A surface made mostly of helices offers an antibody an awkward chemical mix: small nonpolar patches that favor close packing, set among charged and amide side chains that need polar partners. The site studied here, on 5-carboxymethyl-2-hydroxymuconate isomerase from Vitreoscilla, was such a surface. Computation, not measurement, supplied every structure and every verdict on whether binding rose, fell or held steady.

The target sequence: MPHLILSVSAPLAEHKIHLLKTAHQAMLSTQIAPALDVKSRVMVWDDFMVGQGSDDAFVHVEIRLLQKPERTNEVQKALSDAVIQALQQVILAKDRAVQVSCEIVLMNAAVYGKVKIEAFQ

The starting antibody Fv: VH: QVQLQQSDAELVKPGASVKISCKASGYDLIRQQVHWVKQKPEQGLEWIGYIYHARGIIKYNEKFKGKATLTADKSSSTAYMQLNSLTSEDSAVYFCKMLFSLYWGQGTTLTVSS VL: DIVMTQSQKFMSTSLGNRVSVTCKASQNVYDFLAWFQQKPGQSPKTLIYSADIRYSGVPDRFTGSGSGTDFTLTINNVQSEDLAEYFCQQYYDQPFTFGGGTKLEIK

Co-folded model of the target and the binder:
Amino acid sequence: MPHLILSVSAPLAEHKIHLLKTAHQAMLSTQIAPALDVKSRVMVWDDFMVGQGSDDAFVHVEIRLLQKPERTNEVQKALSDAVIQALQQVILAKDRAVQVSCEIVLMNAAVYGKVKIEAFQ
Amino acid sequence: QVQLQQSDAELVKPGASVKISCKASGYDLIRQQVHWVKQKPEQGLEWIGYIYHARGIIKYNEKFKGKATLTADKSSSTAYMQLNSLTSEDSAVYFCKMLFSLYWGQGTTLTVSS
Amino acid sequence: DIVMTQSQKFMSTSLGNRVSVTCKASQNVYDFLAWFQQKPGQSPKTLIYSADIRYSGVPDRFTGSGSGTDFTLTINNVQSEDLAEYFCQQYYDQPFTFGGGTKLEIK
């Protein structure tokens, strides 16, 4: 059910797989959901702007979770903190600053659809 | 820039208990898994367990269940490991480490002398 | 328990050389593997996690590779400060076990 969506600006494109693995493993470490339920993807933004024309790069993580009573603000903050801390340990800001952010987006469980289609071979 | 400061070396007698502390500066350690590792001279490293205070999760290596008790204090951002019923086999250096940290704590040397 | 084996306990090399430290898991750990450095008299320092992801501040002469059961830490252009013990750890399944370590000596 959880979906992790990593957005990176173009200067970070060569690192996209490492950043994706970093964010994904950080999310698994929180045990917010069973590991097999966590699905992660990365998108590189070739056209982007930061502030008033800064050359800063960015990394933004959106984590979409089903809303549940046990997923309090404290639990959600622990999740975003884990992702930010992990990314901070591997991002190298050589020639430009890197802005890193993570948000949690709660999904309405009553309208969420899912199914697993098993491989027949 | 996260630094982990552990409590001072301990010299204790068999049968006693000891409580080792691990305090983070520059980060609130309750927001990550805090791992504890044992190292004996000329031997490898052994994973003891972790505490993830923000998630209310504590995990132990089965080998250390009953030997080690992991706790944390939110207000002081300090993790603790208590070791009970000490024997000479518990003489080692003990490290704390946050899951996503470049550096480990400086280590706490425990000597259990008969 | 997943057994992590570092078959070479000691390695000796010269400044500027390339050296490879190996680590073998008793079962598939995918890429859930970390490498640590411990210099004499110091606490360990994390070099690499997820098999090949270098922590910020670790020199790029340290390279991790492998997946599944066979992993390698390669040190290029060995420097005098690389005198240390190197060990791997799997973090795929509890207990998170360590390799026995490889001591690197510099002639």

Binder residues carry H: or L: for the heavy or light chain, numbered sequentially along each; target residues carry no prefix.

The first mutant combined A to D at position H:54 with Y to N at position L:49. H:A54 had grazed A78, while L:Y49 had hydrogen-bonded to T22 and rested against T22 and V90. So edited, the binder was predicted to bind far less strongly than the starting design, and it had no reliable placement on the target. Losing the ring or putting a carboxylate near E74 could each have been responsible.

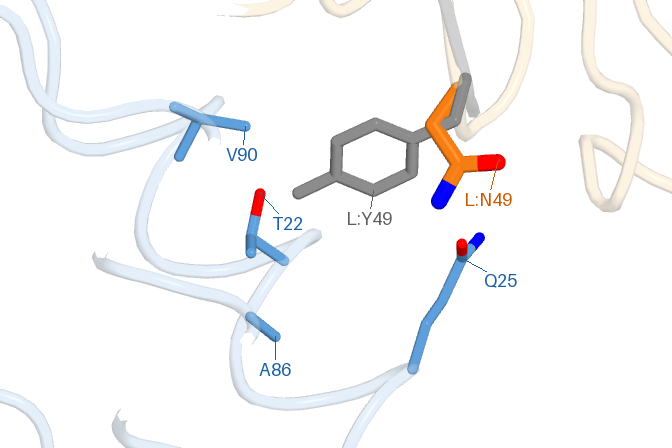
Y to N at L:49 beside T22, Q25, A86 and V90, with the old side chain gray, the new one orange and target residues blue. Here and below, any dashes link polar atoms that lie close in one sampled model; a bond that most other predictions lack is treated as absent in the text.

The next swap was A to Y at position H:54, again at the light contact with A78. In this model, it appeared to leave the binder much worse at binding. The docking became uncertain, perhaps because tyrosine was too large for the space beside the helix.

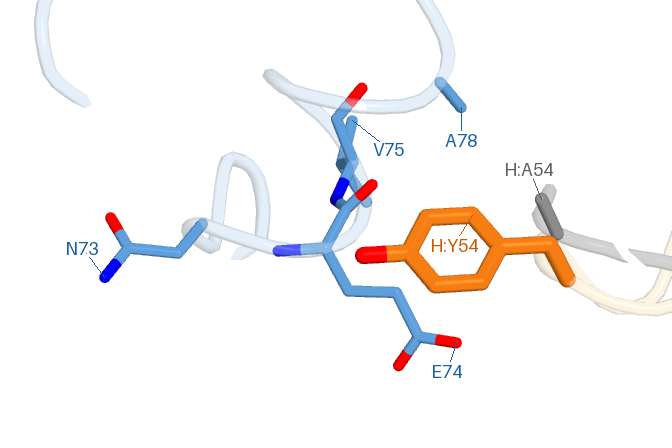
A to Y at H:54, overlaid on the earlier pose near E74, V75 and A78.

F to I at position H:100 replaced a CDR-H3 ring that lay against A26, S29 and A86, in a residue whose backbone hydrogen-bonded to Q85. Frankly, the mutant looked like a long step backward in the prediction. No trustworthy complex emerged; a shorter, branched side chain probably could not bridge the two helices as the ring had.

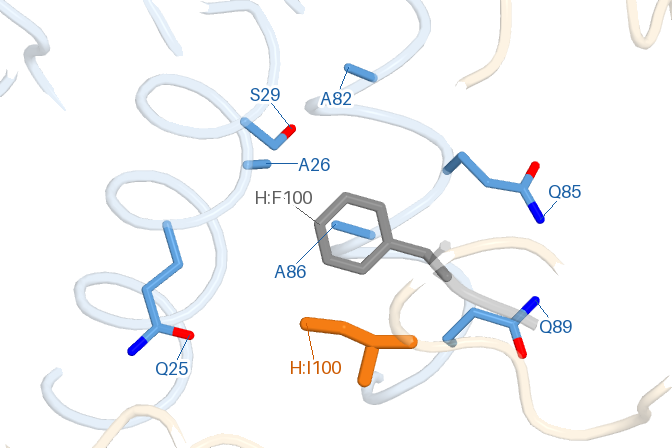
F to I at H:100, overlaid on the earlier pose near A26, S29, Q85 and A86.

I to N at position H:57 came with Y to L at position L:55. The old residues had leaned on Q31 and Q89, respectively. With both adopted, the target was expected to be held far more weakly. The binding mode was unresolved, and although both swaps reduced the surface available for packing, neither could be singled out.

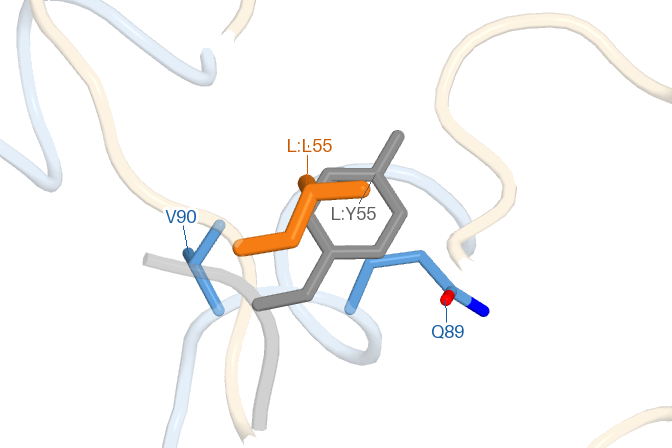
Y to L at L:55, with Q89 and V90.

S to Q at position L:50 altered a residue that hydrogen-bonded to Q25 and, through a backbone contact, to K21. The binder carrying it fell far short of the running best in predicted binding. It found no dependable pose, suggesting that the longer side chain crowded this polar junction.

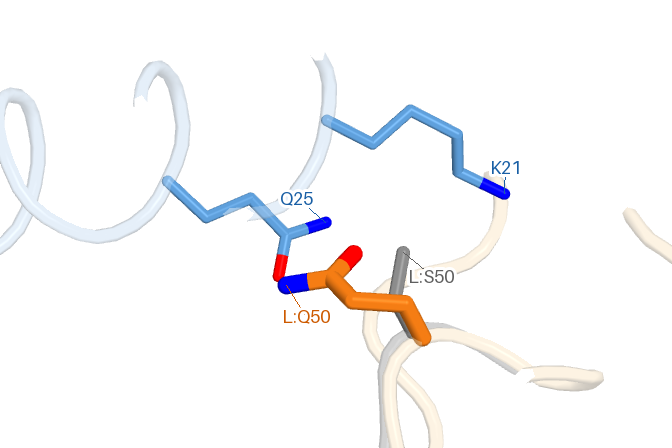
S to Q at L:50, overlaid on the earlier pose near K21 and Q25.

Y to W at position H:27 enlarged a CDR-H1 ring that rested on Q85. Once introduced, it gave an improved computed affinity, and this mutant became the running best. Tryptophan kept the Q85 contact, and H:F100 gained one with A82. The broader ring may have covered the glutamine better and subtly reseated the neighboring loop.

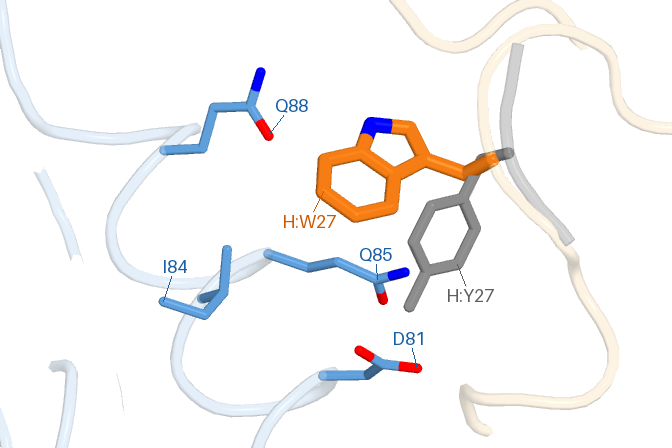
Y to W at H:27, with D81, I84, Q85 and Q88.

With H:W27 in place, I to R at position H:57 changed the side chain lying against Q31. Edited this way, the binder was predicted to bind much less strongly, with no clear docking position. Together with the earlier asparagine mutant, this hinted that the position preferred a nonpolar residue.

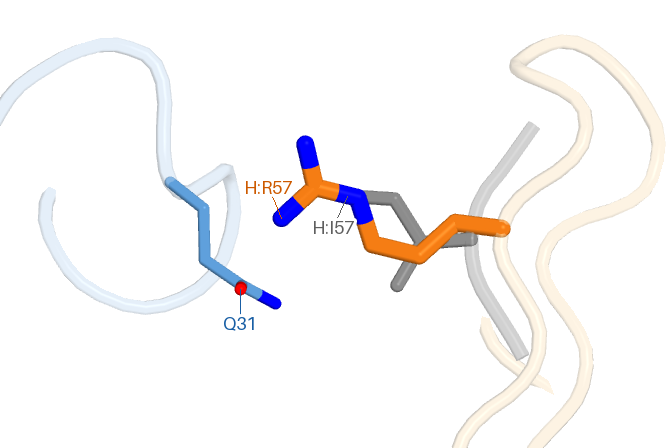
I to R at H:57, overlaid on the earlier pose near Q31.

S to E at position L:50 replaced the serine hydrogen-bonded to Q25. In the model, the swap left the binder far worse at binding, and its placement was doubtful. Glutamate might have paired with nearby K21, but since glutamine had also failed, size seemed to matter more than charge.

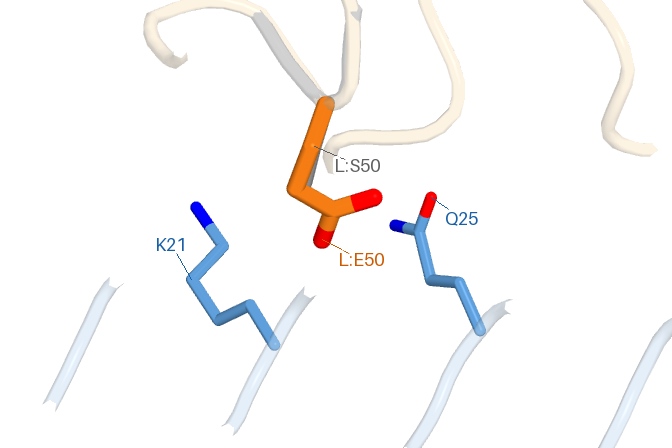
S to E at L:50, overlaid on the earlier pose near K21 and Q25.

D to Y at position L:52 replaced an aspartate that formed a salt bridge with K21. Honestly, this mutant looked like a major computed setback. Its complex could not be modelled with confidence, plausibly because a bulky neutral ring could not stand in for the charge pair.

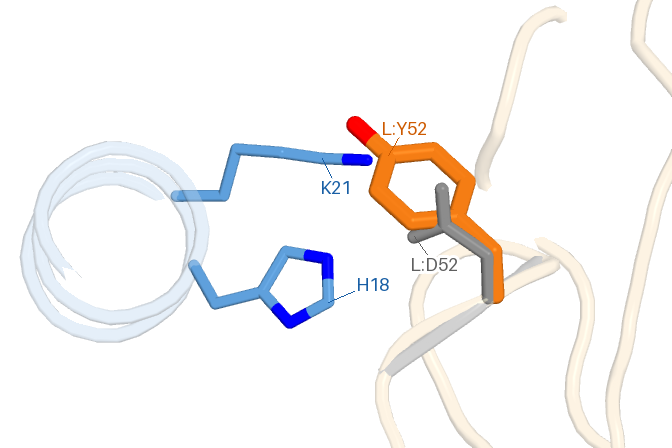
D to Y at L:52, overlaid on the earlier pose near H18 and K21.

L to F at position H:102 changed a leucine that only brushed Q89 in the running best. Were it adopted, the target was predicted to be held far more weakly. No convincing pose was found, and so faint an original contact did not explain the loss.

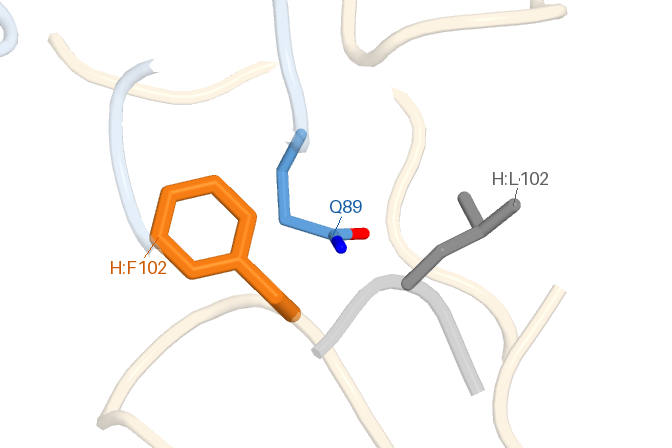
L to F at H:102, overlaid on the earlier pose near Q89.

R to F at position H:55 replaced an arginine that hydrogen-bonded to the backbone of T30 and Q31 and touched V75. This binder roughly matched the running best in modelled binding, so the swap was not kept. Phenylalanine nestled among T30, I32, V75, A78 and L79, while H:F100 lost touch with A82. The added nonpolar packing apparently offset the lost interactions and no more.

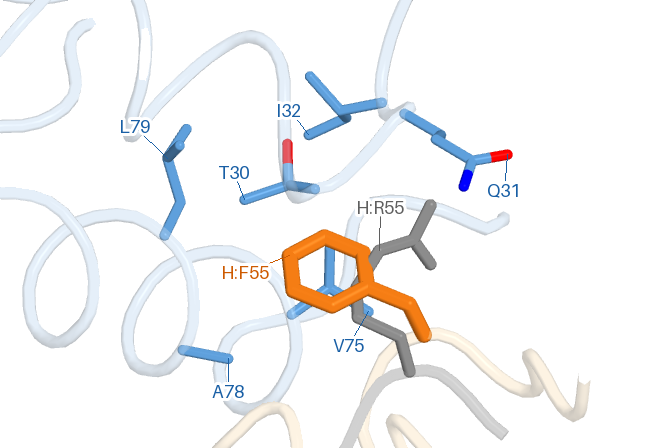
R to F at H:55, with T30, Q31, I32, V75, A78 and L79.

I to T at position L:53 altered a residue in contact with H18, K21 and V90. The swap gave a severely compromised predicted affinity, and the pose became unreliable. A hydroxyl was probably a poor match for V90 and the hydrocarbon parts of its neighbors.

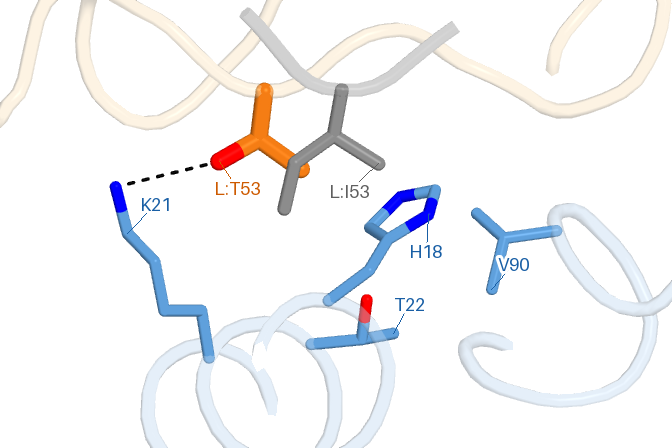
I to T at L:53, with H18, K21, T22 and V90.

Y to W at position L:49 replaced the framework tyrosine that hydrogen-bonded to T22 and lay against T22 and V90. With this swap, the binder was predicted to bind more strongly, and it became the running best. Tryptophan gave up the hydrogen bond and V90 but covered T22, Q25 and A86, while H:R31 picked up A78. A broad ring spanning both helices seemed more valuable than the hydroxyl, consistent with the poor showing of the mutant bearing asparagine here.

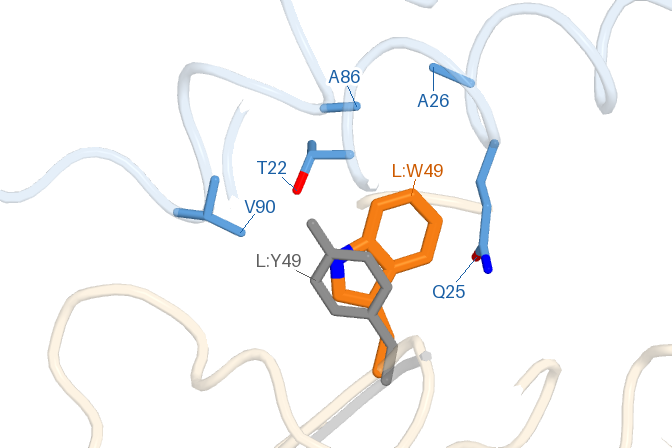
Y to W at L:49, with T22, Q25, A26, A86 and V90.

On that background, A to V at position H:54 was paired with I to V at position L:53. The alanine had skimmed V75 and A78, and the isoleucine had touched H18, K21 and V90. In this model, the pair appeared to leave the binder better at binding, and both swaps were kept. H:V54 fitted against E74 and A78, while L:V53 retained H18 and V90 but released K21. L:D52 also gained contact with H18, and L:S56 a hydrogen bond to the Q89 backbone. Valine may have filled space at H:54 without tyrosine's bulk and preserved at L:53 the nonpolar character that threonine lacked, but the credit could not be divided.

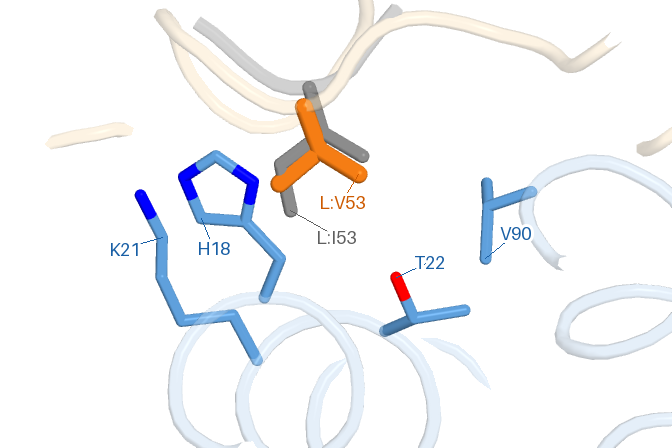
I to V at L:53, with H18, K21, T22 and V90.

That mutant was the overall best, carrying H:W27, H:V54, L:W49 and L:V53. It had a confidently modelled interface and was predicted to bind far better than the starting design.

Its sequence: VH: QVQLQQSDAELVKPGASVKISCKASGWDLIRQQVHWVKQKPEQGLEWIGYIYHVRGIIKYNEKFKGKATLTADKSSSTAYMQLNSLTSEDSAVYFCKMLFSLYWGQGTTLTVSS VL: DIVMTQSQKFMSTSLGNRVSVTCKASQNVYDFLAWFQQKPGQSPKTLIWSADVRYSGVPDRFTGSGSGTDFTLTINNVQSEDLAEYFCQQYYDQPFTFGGGTKLEIK

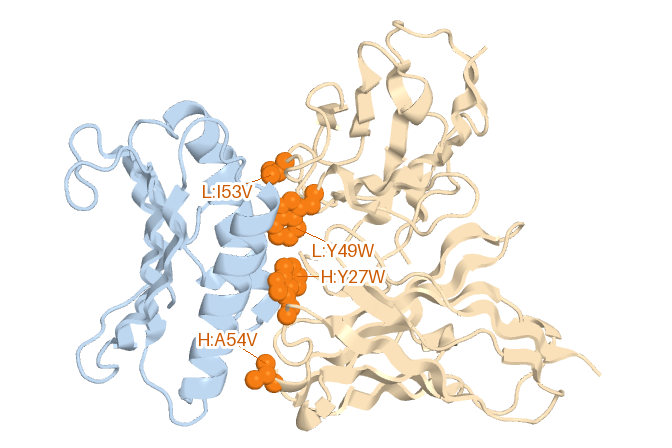
The final complex, with the target pale blue, the binder pale orange and the side chains changed from the start as orange spheres.

For this target, the predictions favored broad aromatic side chains lying against the helices: tryptophan at H:27 over Q85 and Q89, tryptophan at L:49 across T22, Q25 and A86, and phenylalanine at H:100 between A26 and A86. They favored modest nonpolar residues at H:54, H:57 and L:53, a small serine at L:50 beside Q25, and aspartate at L:52 facing K21. H:55 accepted either arginine's hydrogen bonds or phenylalanine's packing. The salt bridges from L:D31 to K21, H:R31 to D81 and H:K74 to E74 appeared in both the starting and final models, though they were never tested. The predictions argued against large rings at H:54, H:102 or L:52, longer side chains at L:50, polar replacements at L:53 or H:57, and trading the H:100 ring for isoleucine.